# A nanobody against a strand of a cupin protein

The surface this nanobody covers is a β-strand rich in aromatic and other nonpolar side chains, together with the loops at either end and part of a nearby helix. It belongs to a cupin domain-containing protein from Candidatus Kryptonia. All structures and binding outcomes here are computed predictions, not experimental measurements.

Target sequence: MKLTRWDKSYKPDVEELKNILRSEGMTPYIWMDEPGTYYGNHSHAFDEVRWVVSGKMRYGVNNEEFVLGPGDRLDLPAGTIHWARVEGDEPVVYLCASK

Starting nanobody: DVQLVESGGGLVQAGGSLRVSCAASGRTSDLAAVGWFRQAPGKEREFVAAIPLPNGGTYYADSVKGRFTISRDSAKNTVYLQMNSLKPEDTAVYYCAANEIIYGRRMTRPDKYSYWGQGTQVTVSS

Modelled complex:
């Protein structure tokens, strides 16, 4: 897996992030989850990218935990077991993409 | 902008099968989810089934689970609802709806959909 933190001085723009993912050959979709949403441990048969636009999402991968905030990107190889939970009291908006 | 057109409705005997289709046209590249709703006269519109277009898991109302199957043909920008073991209680106008955001389990809610078709009548005779 690869975690890339947002290093810009401006807030992430959803259309800009979608265009970046498309230029990488992926098809992005916008997701929104409310506080309290939890996705228990699972995996996918494909590589995927999660890219947060607003709010925060906590991930657990191989006994490590970390929080994605606005602009933070997580690249998950196929077969990587992970869980995810909305962090805090605000909805999270994020892009999910794969090839 | 985005247009949704349902087709495939009709009259069918109880126990029979019918497939309704929802064809999307216009600016469809940002669509992320499609749902089916139905409305009988004098009743509120109720959720039937939904499919996130990246195939993140389908949702069904309990009343249709095991009998109806929602599916997608991305090459044709078309979503299908296969309805088996139809009952007179399934009689309604069936509406296709679409949205640009996937709201997880809240995709059962009509207020989460920005685009709606005109509806197709399904009548199940006893």
């Amino acid at each position: 897996m690869k975690l890339t933190r947002w290093d810009k001085s401006y807030k992430p723009d959803v259309e800009e992030l979608k265009n970046i993912l498309r230029s990488e050959g992926m098809t992005p979709y916008i997701w929104m989850d409310e506080p309290g949403t939890y996705y228990g441990n699972h995996s996918h048969a494909f590589d995927e990218v999660r890219w947060v636009v607003s709010g925060k999402m906590r991930y657990g991968v191989n006994n490590e935990e970390f929080v994605l905030g606005p602009g933070d990107r997580l690249d998950l190889p196929a077969g990587t077991i992970h869980w995810a939970r909305v962090e805090g009291d605000e909805p999270v908006v994020y892009l999910c993409a794969s090839k | 902008d985005v247009q949704l057109v349902e087709s495939g409705g009709g009259l069918v005997q109880a126990g029979g099968s019918l497939r309704v289709s929802c064809a999307a046209s216009g600016r469809t590249s940002d669509l992320a989810a499609v749902g089916w709703f139905r409305q009988a006269p004098g009743k509120e519109r109720e959720f039937v089934a939904a499919i996130p277009l990246p195939n993140g898991g389908t949702y069904y109302a309990d009343s249709v689970k095991g009998r109806f199957t929602i599916s997608r043909d991305s090459a044709k920008n078309t979503v299908y609802l296969q309805m088996n073991s139809l009952k007179p209680e399934d009689t309604a106008v069936y509406y296709c709806a679409a949205n640009e955001i996937i709201y997880g389990r809240r995709m059962t809610r009509p207020d989460k959909y920005s685009y709606w078709g005109q509806g197709t009548q399904v009548t199940v005779s006893s």

Numbering runs sequentially along each chain, without an antibody scheme. At the start, I102 in the binder's CDR3 forms backbone hydrogen bonds with target I30 and M32 and rests against target W31. Binder I101, Y103 and R106 meet target I30, M32 and E34, respectively. In CDR2, P54 lies against target Y29, and in CDR1, D30 forms salt bridges with target K18 and R22. Each candidate is made from the current lead, initially this design.

## CDR2 and CDR3 along the strand

Would the binder hold the target less well with P to L at position 54, E to F at 100, I to M at 102 and Y to L at 103? Yes, far less well, by prediction. No reliable placement emerges. The mutations alter the side chains meeting target Y29, W31 and M32, and replace a glutamate that only grazes target I30. Since they arrive together, none can be singled out.

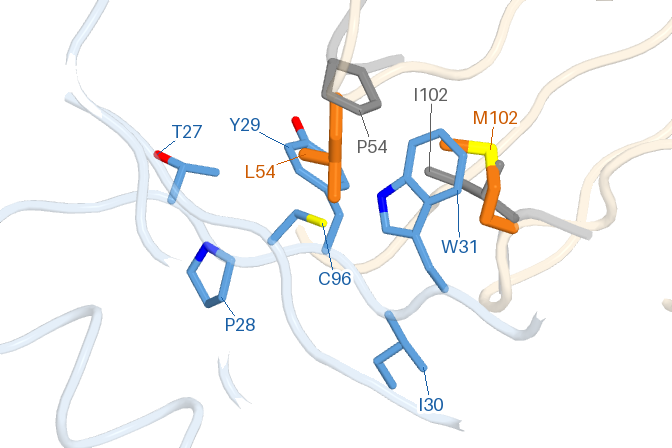
I to M at 102 and P to L at 54 are overlaid on the earlier pose, with old side chains gray, new ones orange and target residues, including Y29, I30 and W31, blue. Each close-up shows one of several predicted models, with close polar atoms joined by dashes; the text counts only contacts that most of the models share.

Does P to I at position 52, in CDR2, favour binding or disfavour it? It strongly favours predicted binding, and this candidate becomes the current lead. The proline has no consistent contact, whereas isoleucine reaches target Y29 and W31, plausibly shielding both rings from water. The pose also shifts: binder N55 gains a hydrogen bond to target Y29, binder G104 pairs with the backbone of target M32, and binder M107 meets target W31. The salt bridge to target K18 is lost.

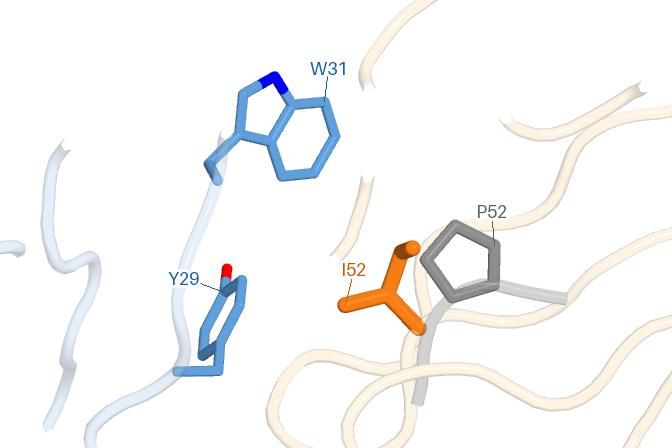
P to I at position 52 is shown with target Y29 and W31.

Does the binder do better with I to F at position 101, in CDR3? No, it is predicted to bind worse, so isoleucine stays. Both side chains lie against target I30, and the contacts alone do not explain the difference. A flat ring may fit there less comfortably than a branched aliphatic group.

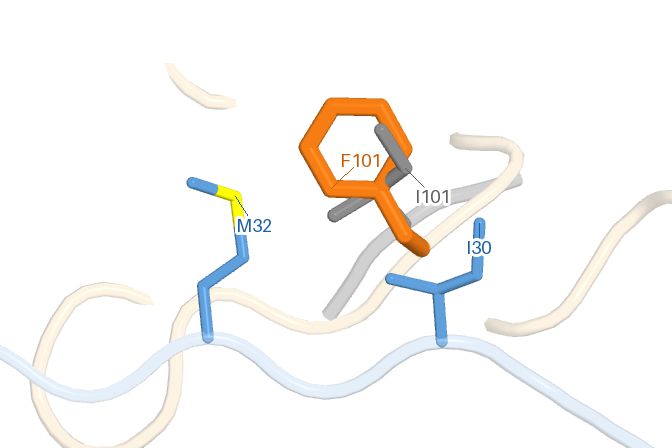
I to F at position 101 appears beside target I30 and M32.

Would I to D at position 102 weaken binding? Yes, severely, in the prediction, and the lead is unchanged. Isoleucine sits against target Y29 and W31 while its backbone pairs with the strand; with aspartate, the binder has no dependable pose. A likely reason is the cost of stripping water from a carboxylate to place it against aromatic rings.

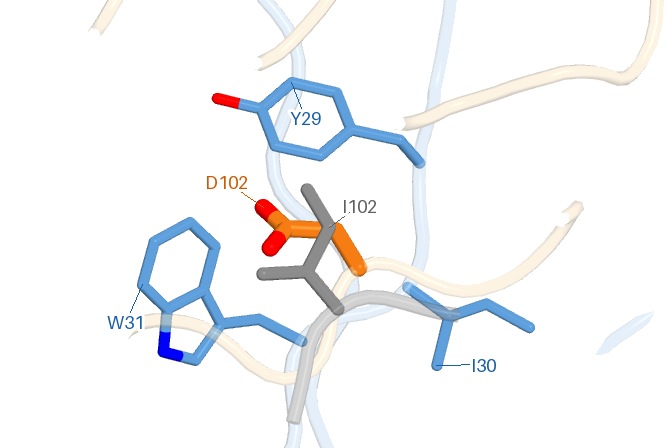
I to D at position 102 is overlaid on the earlier pose, with target Y29, I30 and W31.

Is binding helped or hindered by Y to R at position 59, I to G at 102, G to L at 104 and R to M at 105? Predicted binding suffers greatly, and the candidate is dropped. Its placement is uncertain. In the lead, binder Y59 only brushes target W31, and binder R105 target T37 and Y38, while positions 102 and 104 bond to the strand. Glycine removes the nonpolar side chain at 102, and leucine could crowd the backbone pairing at 104, but neither effect is isolated.

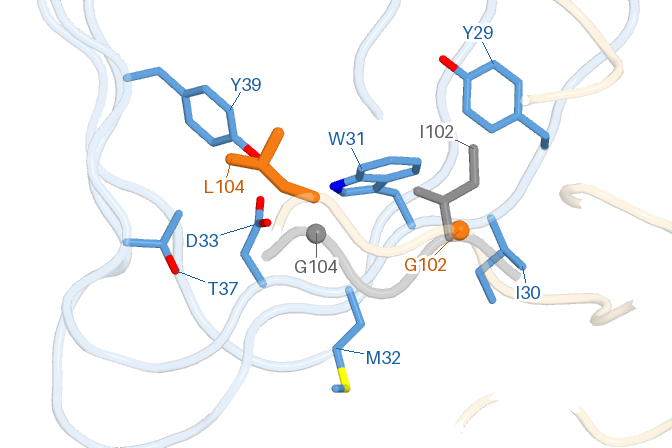
I to G at 102 and G to L at 104 are shown with target Y29 through D33, T37 and Y39.

Does the binder hold on better with I to V at position 102? Yes, predicted binding improves, making this the current lead. Valine is one carbon smaller but keeps the contacts with target Y29 and W31 and the backbone bonds to target I30 and M32. Binder R105 also gains contact with target Y39. Both isoleucine and valine are β-branched and suit an extended backbone, so perhaps the smaller one lets the loop settle more easily.

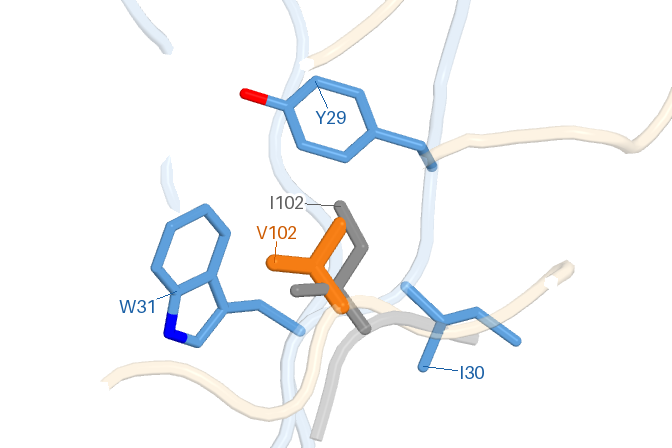
I to V at position 102 appears with target Y29, I30 and W31.

## The aromatic patch and its flanks

Would R to L at position 106, further along CDR3, make a poorer binder? No, it is expected to bind about as well, and the lead stays. Leucine lies against target E34 as arginine does. Although glutamate is negative, the binder seems to gain little from a positive charge here.

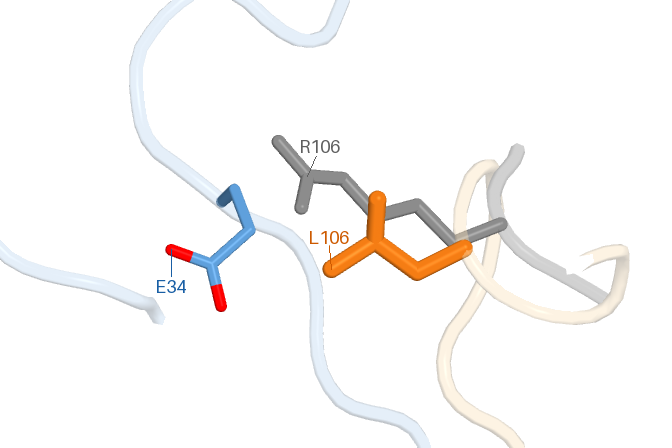
R to L at position 106 is shown beside target E34.

Does I to Y at position 52 favour binding or disfavour it? It heavily disfavours modelled binding, so I52 is kept. Tyrosine still touches target W31 but no longer Y29. Binder N55 loses its hydrogen bond to target Y29, and binder R105 its hold on target Y38 and Y39. The larger ring probably displaces the binder, and the salt bridges that binder D30 gains with target K18 and R22 do not compensate.

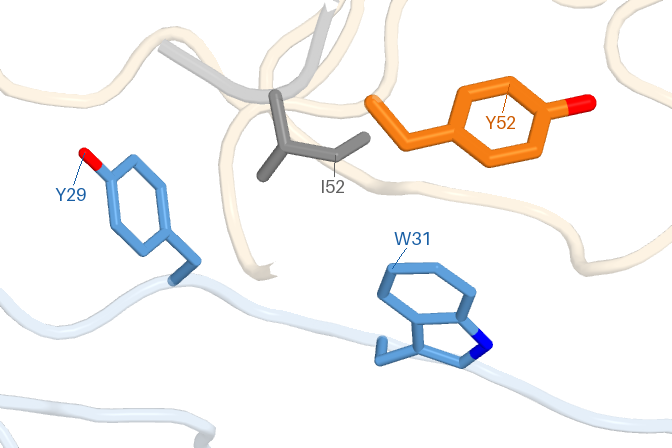
I to Y at position 52 appears with target Y29 and W31.

Is binding better with D to N at position 30, I to M at 101, V to S at 102 and Y to V at 103? No, it is predicted to be far worse, and none is retained. No convincing complex forms. Binder D30 has only a marginal contact with target R22 in the lead, but the other three cover the strand from target Y29 to M32. Disturbing that nonpolar run is a plausible cause, though the blame cannot be divided.

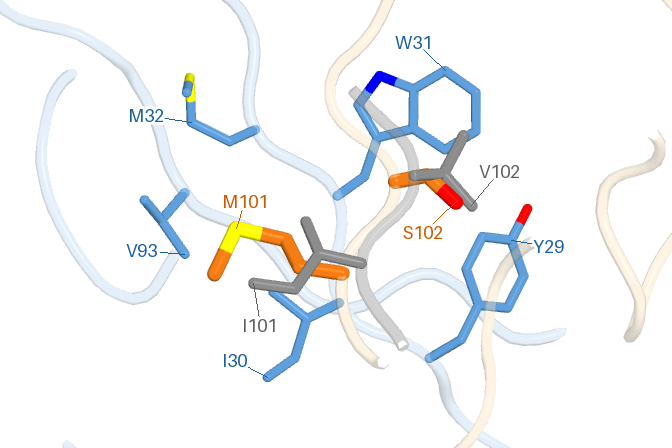
V to S at 102 and I to M at 101 are shown with target Y29 through M32 and V93.

Would the binder do less well with R to K at position 106? No, computed binding is about the same, and the lead stands. Lysine keeps both the charge and the contact with target E34. As leucine serves equally well, the contact may depend mostly on the hydrocarbon portion all three share.

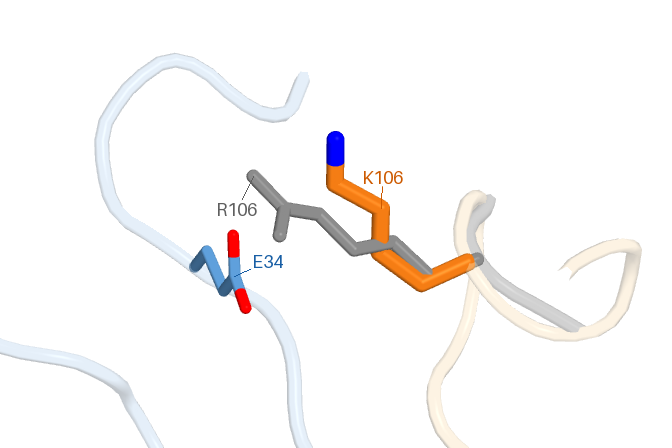
R to K at position 106 appears beside target E34.

Does D to G at position 30, in CDR1, help or hurt? Neither, the prediction suggests, and aspartate remains. Glycine gives up a glancing contact with target R22. Such a peripheral charge pair, probably well exposed to water, appears to contribute little.

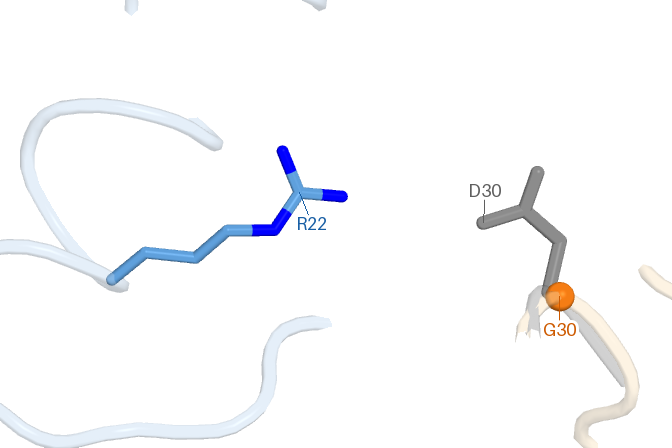
D to G at position 30 is shown with target R22.

Does binding improve with A to I at position 33, L to V at 53, N to D at 55 and R to L at 106? Yes, it is predicted to improve, and all four enter the current lead. Binder positions 33 and 53 make no lasting target contact before or after, and 106 still meets target E34. At 55, aspartate keeps the hydrogen bond to target Y29 and lies against that residue instead of target F46. Binder P54 gains contact with target T27, and binder D30 a salt bridge with target R22.

A carboxylate is a good partner for a tyrosine hydroxyl, but the mutations at 33 and 53 could also help by reshaping the loops. Only the leucine at 106 has been tried alone, with no clear effect.

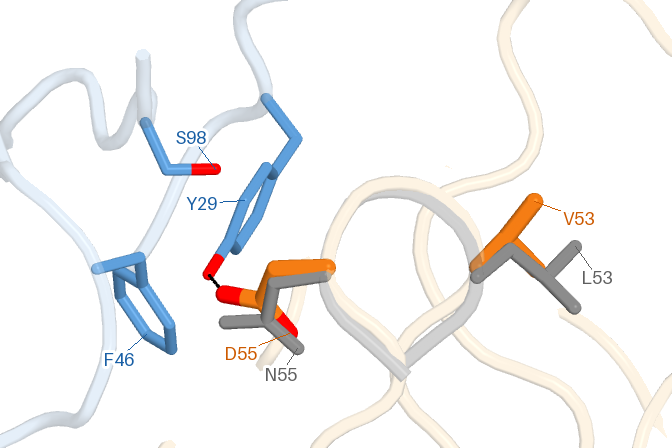
N to D at 55 and L to V at 53 appear with target Y29, F46 and S98.

## CDR3 from the strand to the adjoining loop

Would R to L at position 105 cost the binder anything? No, predicted binding is about level, and the lead keeps arginine. Its hydrogen bond to the backbone of target Y38 is exchanged for leucine's contacts with target T37 and Y39. The salt bridge to target R22 and the contact between binder I52 and target W31 also lapse. The new packing may offset these losses.

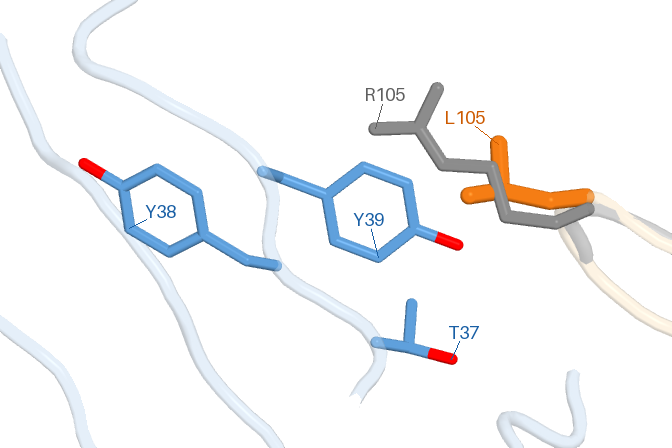
R to L at position 105 is shown with target T37, Y38 and Y39.

Does Y to I at position 103 favour binding or disfavour it? It sharply disfavours computed binding, so tyrosine stays. Isoleucine still touches target M32. Binder I52 loses target W31, but the previous candidate tolerates that loss, so the contacts do not account for so large a drop. Methionine often interacts well with aromatic faces, which may be what tyrosine supplies.

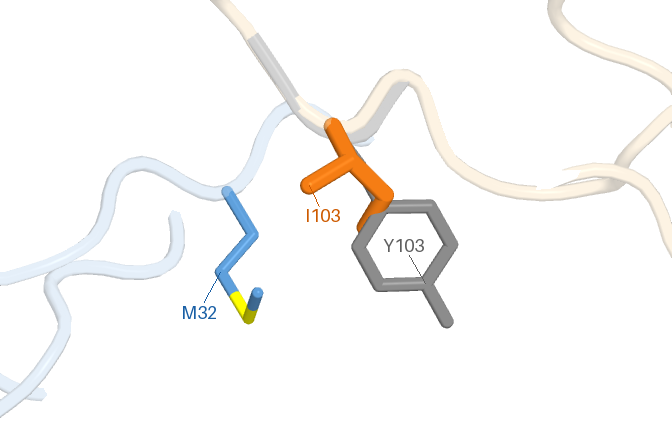
Y to I at position 103 appears beside target M32.

Does the binder fare better with V to D at position 102? No, far worse by prediction, and valine is retained. Where valine nestles against target Y29 and W31, aspartate leaves the binder without a credible placement. The same result on two different leads strengthens the inference that this site rejects a negative charge.

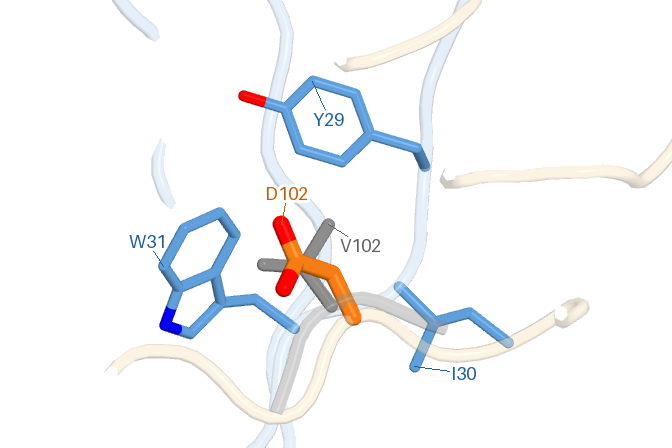
V to D at position 102 is shown with target Y29, I30 and W31.

Would L to M at position 106 reduce binding? No, the candidate is modelled to bind about as well, and leucine stays. Methionine also rests against target E34. With charged, branched and flexible side chains all behaving alike, this position seems to demand little specific fit.

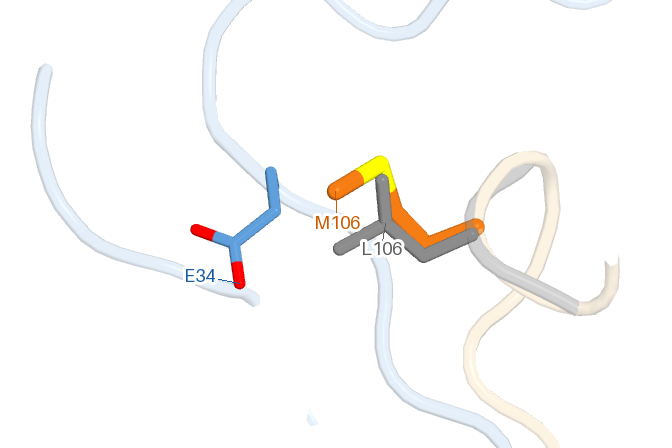
L to M at position 106 appears with target E34.

## Around target Y29 and the strand edge

Is binding favoured or disfavoured by A to Q at position 32, I to V at 52, P to W at 54 and G to K at 104? It is strongly disfavoured in the prediction, and the lead holds. The candidate cannot be placed reliably. In the lead, binder A32, I52 and P54 all touch target Y29, while binder G104 bonds to the backbone of target M32. Three mutations add considerable bulk, so crowding is plausible, though no single one can be blamed.

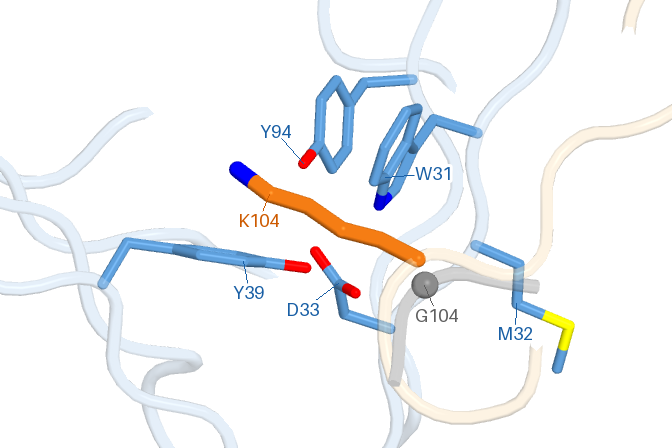
G to K at position 104 is overlaid on the earlier pose, with target W31, M32, D33, Y39 and Y94.

Does the binder bind better with D to E at position 55, in CDR2? No, predicted binding is about the same, so aspartate is kept. The longer glutamate preserves the hydrogen bond and packing with target Y29 and also reaches target F46, while binder V102 loses touch with Y29. The hydrogen bond appears to accommodate either length.

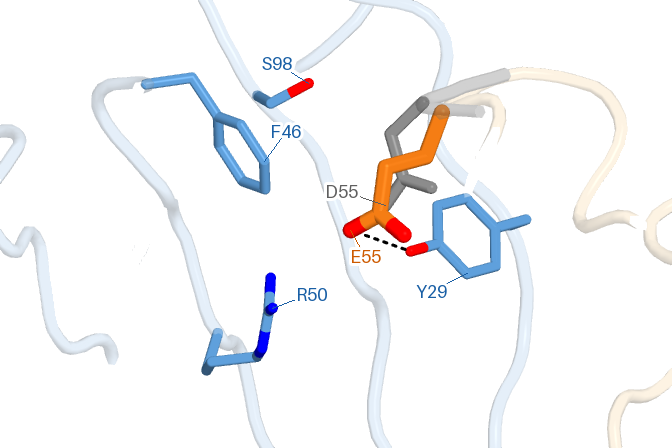
D to E at position 55 is shown with target Y29, F46, R50 and S98.

Would P to L at position 54, on its own, weaken binding? Yes, it is predicted to bind less well, and proline stays. Both residues touch target T27 and Y29. The salt bridge from binder D30 to target R22 disappears, but other candidates do without that contact at no clear cost. Proline's restraint on the CDR2 backbone may be the better explanation.

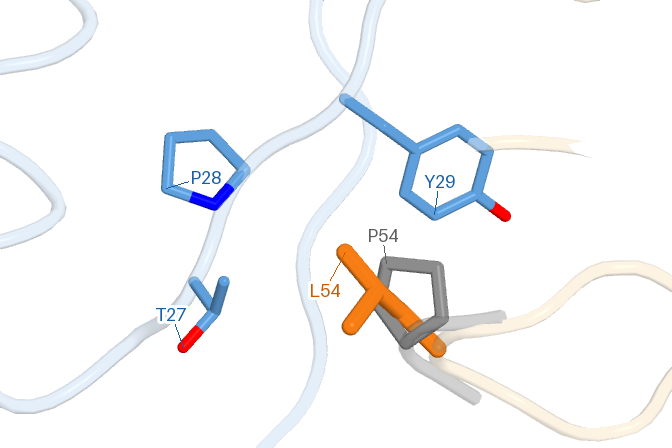
P to L at position 54 appears with target T27, P28 and Y29.

## The whole interface

The best design overall carries A to I at position 33, P to I at 52, L to V at 53, N to D at 55, I to V at 102 and R to L at 106. It is predicted to bind far better than the starting nanobody, and its interface is modelled with confidence.

Final sequence: DVQLVESGGGLVQAGGSLRVSCAASGRTSDLAIVGWFRQAPGKEREFVAAIIVPDGGTYYADSVKGRFTISRDSAKNTVYLQMNSLKPEDTAVYYCAANEIVYGRLMTRPDKYSYWGQGTQVTVSS

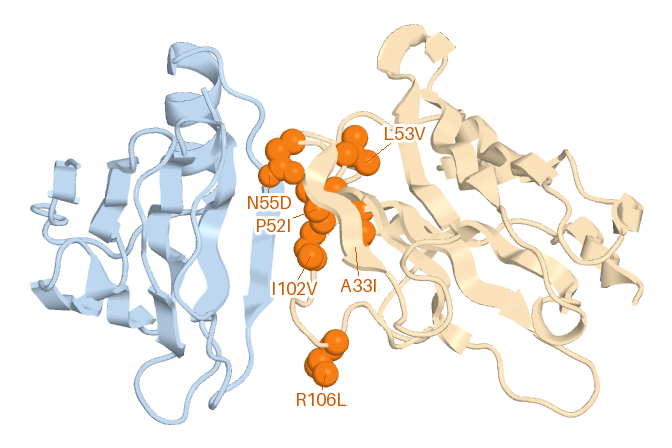
The final complex shows the target in pale blue and the binder in pale orange, with side chains that differ from the start as orange spheres.

What, then, does this target want from a binder? The predictions favour a CDR3 that pairs its backbone with target I30 and M32 through positions 102 and 104. Position 102 does best with a compact nonpolar side chain against target Y29 and W31, valine ahead of isoleucine. Beside it, they favour isoleucine at 101 and tyrosine at 103. Glycine is the cautious choice at 104, though its replacements come only alongside other mutations.

In CDR2, they favour isoleucine at 52 against the same two rings, proline at 54, and a hydrogen-bond partner for target Y29 at 55, where aspartate and glutamate do about equally well. Binder positions 30, 105 and 106 tolerate the single mutations tried. For predicted binding, the choices to avoid are aspartate at 102, a bulky aromatic ring at 52 or 101, and trading away the tyrosine at 103 or the proline at 54 for a branched aliphatic side chain.